A binder for this site on the phosphohistidine phosphatase SixA, from Verrucomicrobiota, faced a problem of mixed chemistry. Arginines and glutamates, which are costly to pull out of water, lay beside prolines and leucines, whose hydrocarbon surfaces favor burial.

The target sequence was: MRLYFLRHSAALDGPDDALRPLSPEGRQQARKLARFLKRGGISFDLAFTSPLVRARETLDLVLPITNAAAPIKPQVTSALLNETSATQFANWLARLPQTAGHVLLVGHEPTLSERVRRLLGLLNEEALELRKGAIACVRTENLRSGSLKFLVTPKLLGAGRTPP

The starting 73-residue minibinder was: MKLKELLKFADEGYDSEDLKEDLMYGINDPDDPYAEKFTKELFKMYGFTPEQRKKGLKFFKKSRKEVRKKRKQ

Predicted structure:
Amino acid sequence: MRLYFLRHSAALDGPDDALRPLSPEGRQQARKLARFLKRGGISFDLAFTSPLVRARETLDLVLPITNAAAPIKPQVTSALLNETSATQFANWLARLPQTAGHVLLVGHEPTLSERVRRLLGLLNEEALELRKGAIACVRTENLRSGSLKFLVTPKLLGAGRTPP
Amino acid sequence: MKLKELLKFADEGYDSEDLKEDLMYGINDPDDPYAEKFTKELFKMYGFTPEQRKKGLKFFKKSRKEVRKKRKQ
């Protein structure tokens, strides 16, 4: 199974954190990433997001591009909130269908990087961090340990303030 | 002003379909308190001049009023 850990893209500031939407830059980050993944032949069998608006919007921009030929519905889960413990996340992950080959997970820092580092056996908190809109792909046979296939940031895709 | 005219304000090299999608995202939710801030940042990102941003915001506000009116009918 391949797990794709995506940190939501850039968001607007606002008084209600749960309702903060993506910024225009954040929407472009998500599209450029989705076009990159599609060009690489990546589509998903399952896709999950935290309930926060900025995470849901990130997934809503990615899936129509990556999964244009085989559409799937995004699923909302509290397992991708920072409040969810490492044990609760591991238990949730273990309940995923074993037939799923490619699973997209949209979440937040610091827990998203913590989940990736745990799968890779990395003890140093500074060894791996996900910037907004960054994605890490981990291959795992047992959902307890795995290998990093790639880590990509929006800057590598020309996202941000630089014109195309 | 028409939507097609507004989309021509974008700097060369930007995708006008992305601009259209994001502008309509803000217009189609007229009660979203973030939509005006989003749309101001959208126009800046696409390279609108201050004058073009003023015209674009007039179009945005008018279009949102029309969406509200239709939903009450």

Every verdict on binding here, like every structure, came from a computed model rather than a measurement.

The site comprised the target's helical residues P24, E25, R27, Q28, R31, R35 and E57, and its loop residues L12, D13, P21, L22 and S23. The binder approached mainly with its second and third helices. Each round made substitutions in the current lead, initially the starting design, and was judged against it.

## Round 1: Y14L+E21D+Y25F+E41L

Binder Y14 lay against target P163 and P164, and E21 formed salt bridges with target R27 and R31. Binder Y25 touched target R27 and hydrogen-bonded to E57, while binder E41 rested on target P24. Predicted binding deteriorated sharply. No reliable pose emerged. A shorter acid and a lost hydroxyl may have weakened the polar pairings, but the four effects could not be separated.

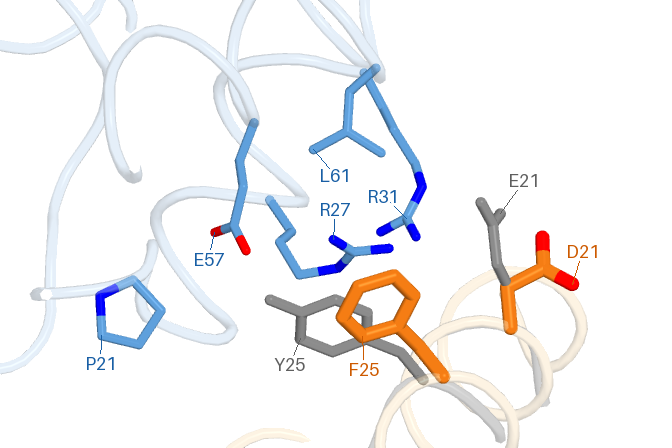
Y25F and E21D on the earlier pose near target R27, R31 and E57, with old side chains gray, new ones orange and target residues blue. Each close-up shows one of several predicted models, with close polar atoms joined by dashes; a bond that most other predictions lack is treated as absent in the text.

## Round 2: D15E+D18L+E21K+F38L

Binder D15 grazed target R35, while D18 paired with target R31 and R35, and E21 with R27 and R31. Binder F38 covered target L12, S23, P24 and R27. The computed call was much worse, with no dependable placement. Removing one acid and reversing another's charge probably suited the arginines poorly, and the lost ring may have contributed.

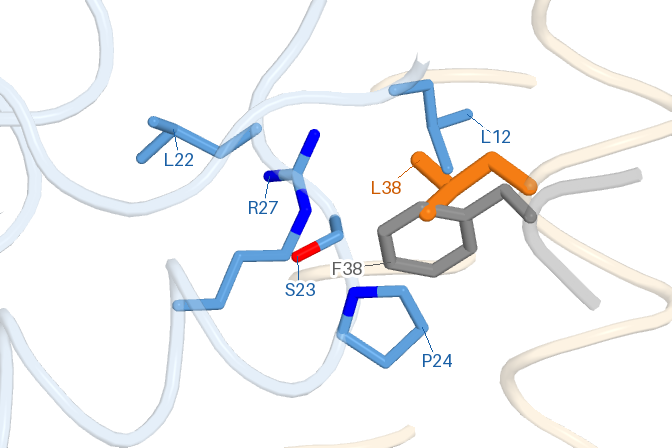
F38L beside target L12, S23, P24 and R27.

## Round 3: E21T+E41F

Binder E21 bridged to target R27 and R31, and binder E41 touched target P24. Predicted affinity fell steeply, and the model could not place the variant with confidence. Threonine lacks glutamate's charge and reach, although the bulky phenylalanine could also have been responsible.

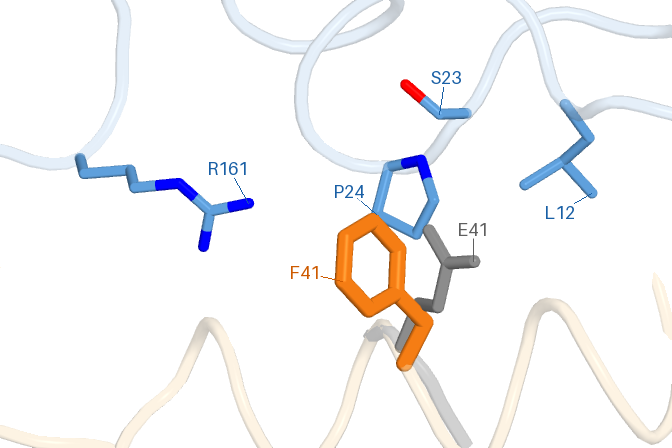
E41F on the earlier pose near target L12, S23 and P24.

## Round 4: F60L

F60, in the binder's fourth helix, had no steady contact with the target. The substitution was predicted to enhance binding, and the variant became the current lead. L60 also stayed clear of the target, but binder Y34 gained target R20, and binder K37 and E41 gained target L12. Packing was lost between binder D22 and target R27, and between binder F38 and target S23. An indirect adjustment of the binder's helices was a plausible cause.

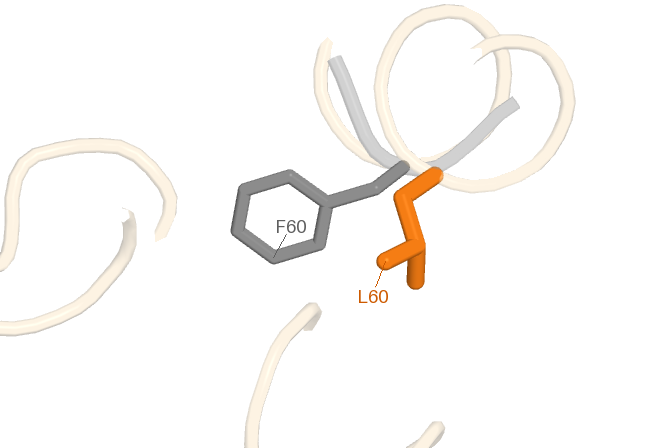
F60L, with no target residue close enough to draw.

## Round 5: Y34L+R68D

Binder Y34, in the third helix, lay across target L12, G14, R20 and P21, whereas R68, in the fourth, had no lasting target partner. Modelled binding deteriorated greatly, leaving no trustworthy pose. Either the lost aromatic surface or the charge reversal could have mattered.

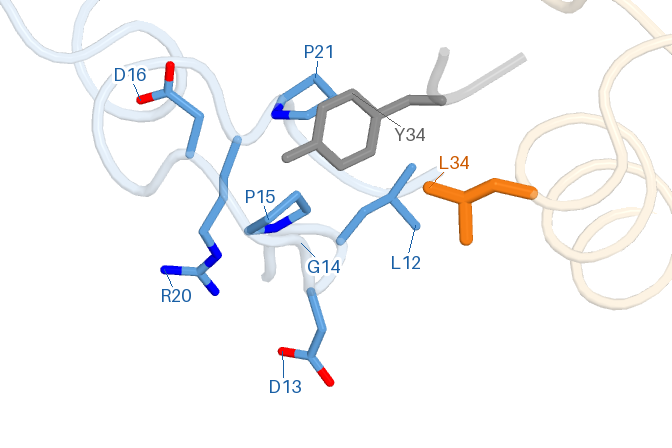
Y34L on the earlier pose near target L12, G14, R20 and P21.

## Round 6: K37Y+L42W

Binder K37 touched target L12, and binder L42 sat against target P24. The predicted call was far worse, and the docking was uncertain. Two large rings may have crowded a face that had accommodated slimmer side chains.

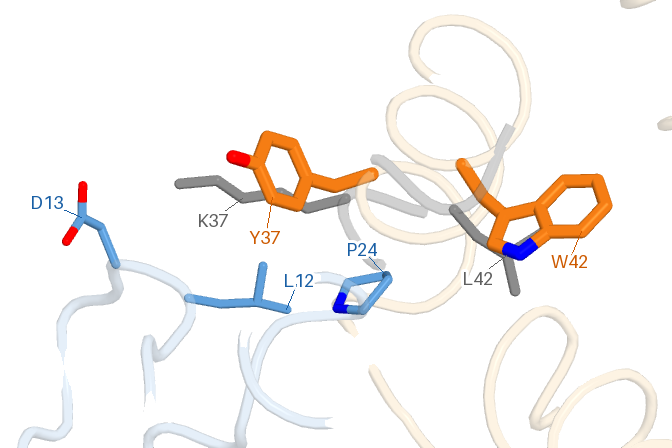
K37Y and L42W on the earlier pose near target L12, D13 and P24.

## Round 7: R68D

This round isolated the charge reversal at binder R68, which had no steady target contact. Predicted affinity dropped sharply. D68 made no stable contact either, yet the pose shifted. Binder D18 lost its hydrogen bond to target Q28, and binder Y34 and K37 left target R20 and L12, respectively. The effect was presumably indirect, since no contact at position 68 explained it.

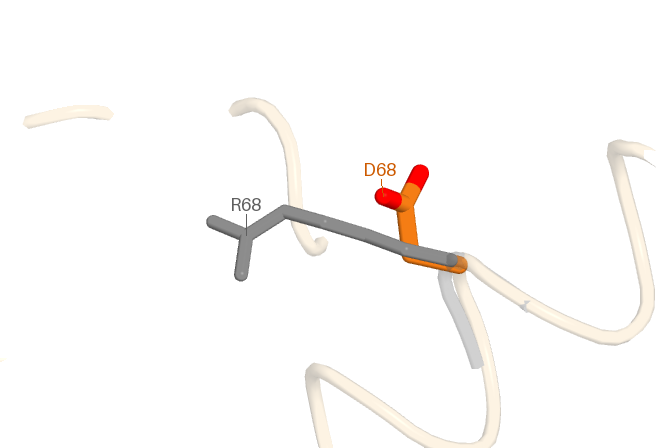
R68D, with the old binder laid onto the new pose and no target residue close enough to draw.

## Round 8: D11E+E21D+D22N+E41D

Binder D11 paired with target R161, E21 with target R31, and D22 with target R27 and R31. Binder E41 touched target L12 and P24. The set was predicted to reduce binding greatly, and no convincing pose remained. These conservative substitutions still altered reach or removed a charge, and salt bridges depend on both.

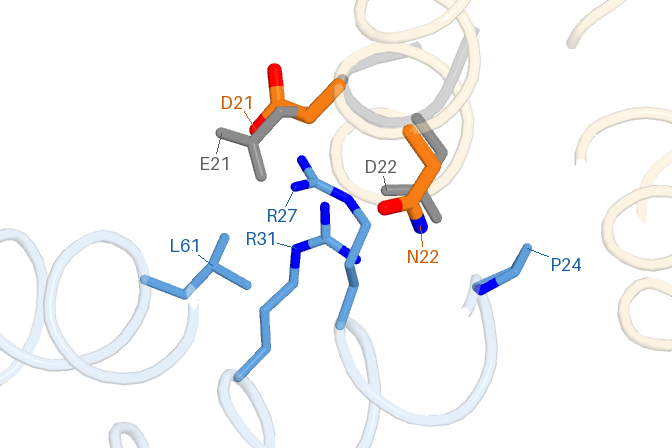
D22N and E21D on the earlier pose near target R27 and R31.

## Round 9: Y34L

This round changed only binder Y34, which covered target L12, G14, R20 and P21. Computed binding deteriorated severely, with no secure placement. This lead apparently depended on the tyrosine, perhaps because its broad ring spanned more of the target loop than leucine could.

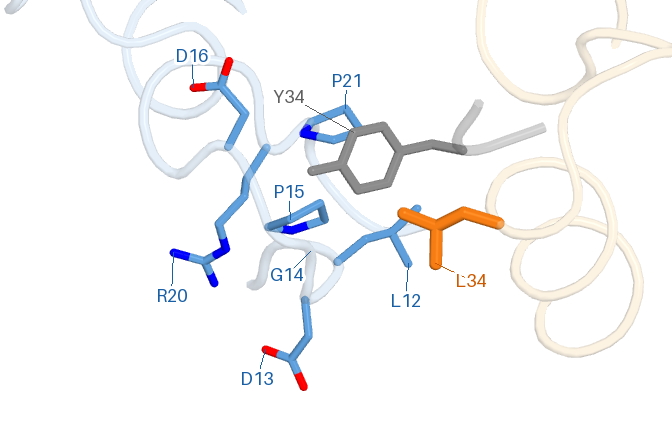
Y34L on the earlier pose beside the target loop from L12 to P21.

## Round 10: D18K+K37R

Binder D18 hydrogen-bonded to target Q28 and formed salt bridges with R31 and R35. Binder K37 lay on target L12. The modelled call was much worse, and no pose was credible. A lysine facing two arginines probably turned attraction into repulsion, though K37R was not tested separately.

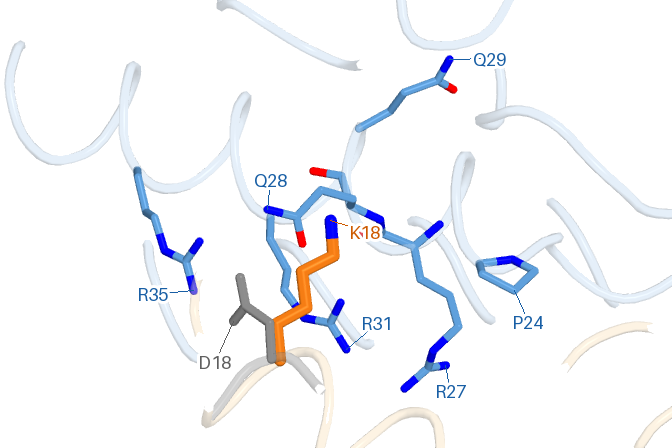
D18K on the earlier pose near target Q28, R31 and R35.

## Round 11: D29M+M45L

Binder D29, in a loop, had no steady target partner, while M45, in the third helix, touched target P24, E25 and Q28. Predicted affinity went up, and both substitutions entered the current lead. M29 reached target P21, and L45 narrowed its contacts to target P24. Binder F38 regained target S23, while binder E41 lost target L12. Nonpolar side chains against proline rings offered a likely explanation, but neither substitution could claim the gain alone.

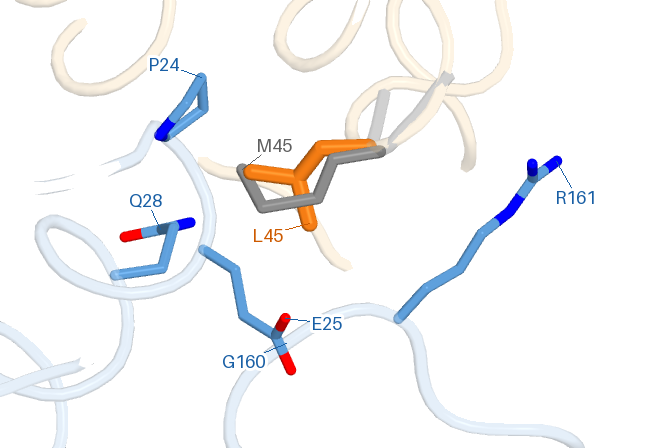
M45L beside target P24, E25 and Q28.

## Round 12: Y14S+D22V+Y34I+Y46Q

Binder Y14 lay against target R161 and hydrogen-bonded to its backbone, and binder D22 paired with target R27 and R31. Binder Y34 covered target L12, G14 and P21, while Y46 brushed target Q28. The combination was predicted to reduce binding drastically and gave no reliable pose. Losing an acid that served two arginines was a plausible cause, confounded by the removal of three rings.

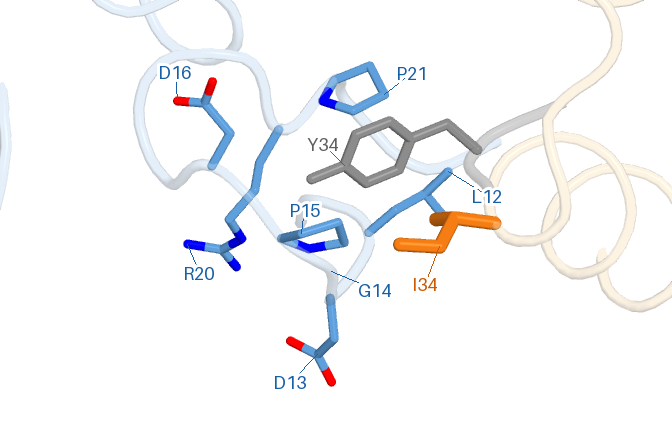
Y34I on the earlier pose near target L12, G14 and P21.

## Round 13: F38V+L45F

Binder F38 spanned target L12, S23, P24 and R27, and binder L45 touched target P24. Predicted binding deteriorated by a wide margin. V38 retained only target L12, whereas F45 reached target P24, E25, Q28, G160 and R161. Binder Y34 gained target L19 and a hydrogen bond to the G14 backbone. The added contacts at the edges seemingly could not replace a ring at the center, although F45 might itself have been unfavorable.

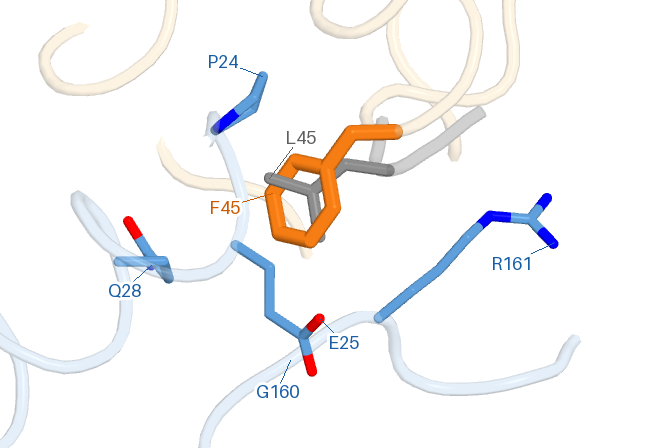
L45F beside target P24, E25, Q28, G160 and R161.

## Round 14: D18E+E41S

Binder D18 engaged target Q28, R31 and R35, and binder E41 rested on target P24. The computed call was worse. E18 kept the Q28 hydrogen bond and R35 salt bridge but lost the salt bridge to R31, while S41 still touched P24. The longer acid may have been poorly placed to serve both arginines, though the serine could have shared responsibility.

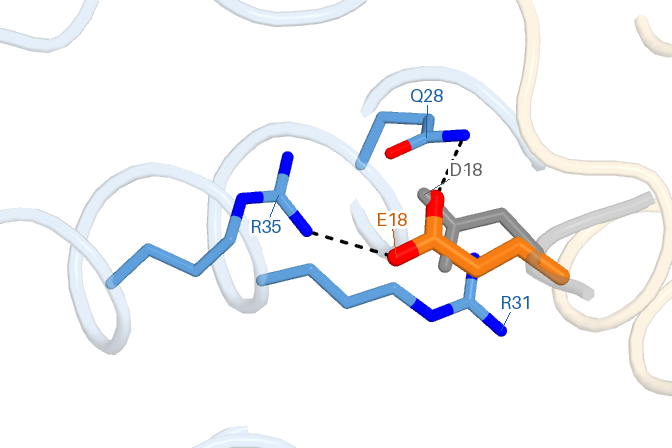
D18E beside target Q28, R31 and R35.

## Round 15: E21D+E41Q

Binder E21 paired with target R31, and binder E41 touched target P24. Predicted affinity went down steeply, and the binder's position became uncertain. Glutamine preserved the size at 41, which cast suspicion on the shortened reach at 21, but the lost charge at 41 remained an alternative.

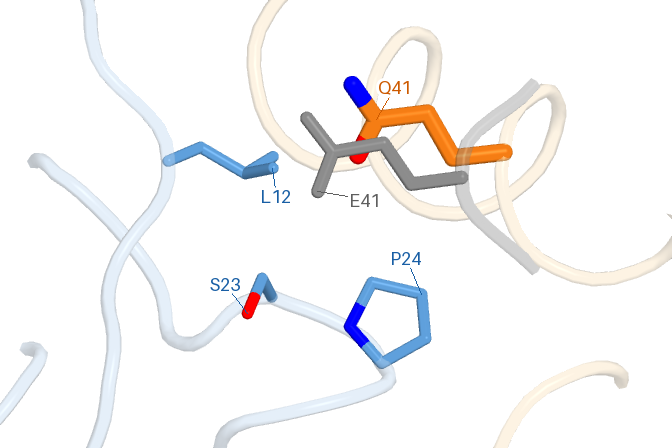
E41Q on the earlier pose near target L12, S23 and P24.

## Round 16: Y14K+S16T+L23I+Y34L

Binder Y14 engaged target R161, and binder Y34 covered target L12, G14 and P21. S16 and L23, in the binder's second helix, had no steady target contacts. The set was predicted to enhance binding, and all four substitutions passed into the current lead.

K14, T16 and I23 held no lasting target contacts, L34 only grazed target L12 and D13, and binder D18 lost its hold on target Q28. These losses did not explain the gain. Y34L alone had been very unfavorable in round 9, so the accompanying substitutions, or those from round 11, had presumably reduced the need for tyrosine.

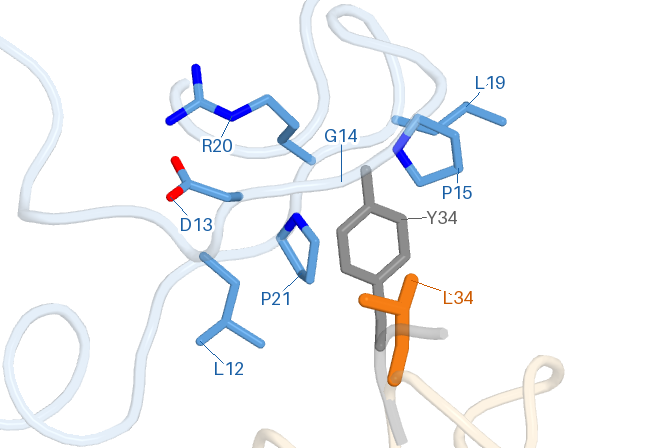
Y34L near target L12, D13, G14 and P21.

## Round 17: T39S

T39, in the binder's third helix, had no steady contact with the target. Predicted binding held about steady, and the lead was retained. S39 also lay outside the interface, where the missing methyl group apparently mattered little.

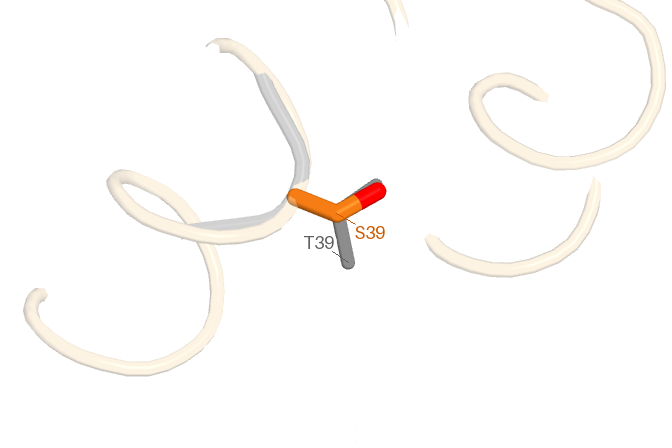
T39S, with no target residue close enough to draw.

## Round 18: K20E+K61R

Neither K20, in the binder's second helix, nor K61, in its fourth, had a stable target partner. The predicted call was far worse, with no dependable pose. Target contacts offered no explanation, although the charge reversal might have disturbed the binder's own helices.

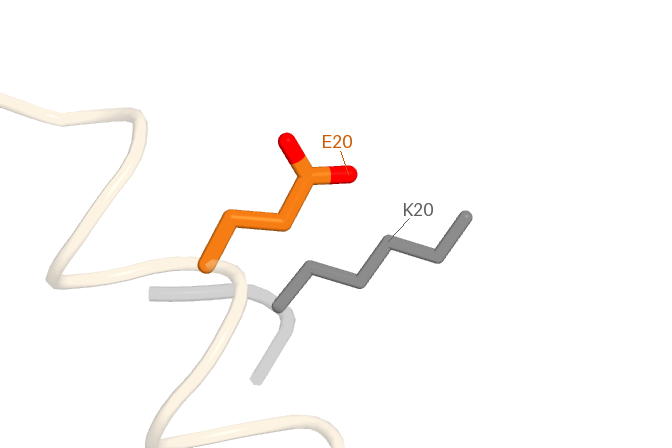
K20E, with no target residue close enough to draw.

## Round 19: E17D

E17, in the binder's second helix, made no lasting target contact. Predicted affinity stayed about the same, and the substitution was not carried forward. D17 likewise had no steady partner, which probably made the shorter reach unimportant.

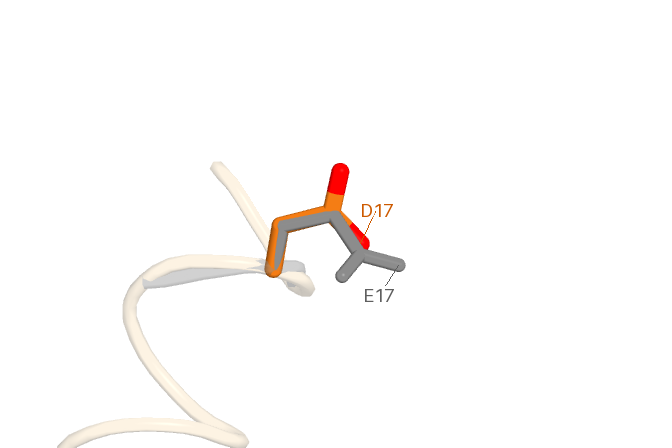
E17D, with no target residue close enough to draw.

## What the target favored

The best design was the lead from round 16, carrying Y14K+S16T+L23I+D29M+Y34L+M45L+F60L. Its predicted binding was far better than that of the start, and its interface was modelled with confidence.

Its sequence was: MKLKELLKFADEGKDTEDLKEDIMYGINMPDDPLAEKFTKELFKLYGFTPEQRKKGLKFLKKSRKEVRKKRKQ

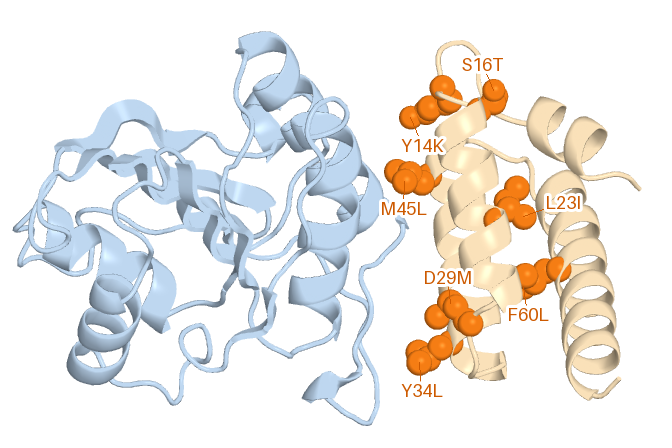
The final complex, with the target pale blue, the binder pale orange and side chains that differ from the start as orange spheres.

The predictions favored three acids on the binder's second helix: D18 for target R31 and R35, E21 for R31, and D22 for R27 and R31. Beside them, binder Y25 lay on target R27 and donated a hydrogen bond to E57. Every variant that altered one of these four residues fared worse, although each carried other substitutions too.

On the binder's third helix, the predictions favored an aromatic ring at 38 across target L12, S23, P24 and R27. Binder E41, L42 and L45 completed the cover over target P24, with L45 also touching Q28 in the final model. The value of the ring at binder position 34 depended on the surrounding sequence.

The predictions argued against neutralizing, reversing or resizing the three acids, shrinking F38, or placing large rings at binder positions 41, 42 and 45, though this evidence came from combined substitutions. They also argued against assuming that positions outside the interface were free to change, since F60L alone improved modelled binding and R68D alone greatly weakened it.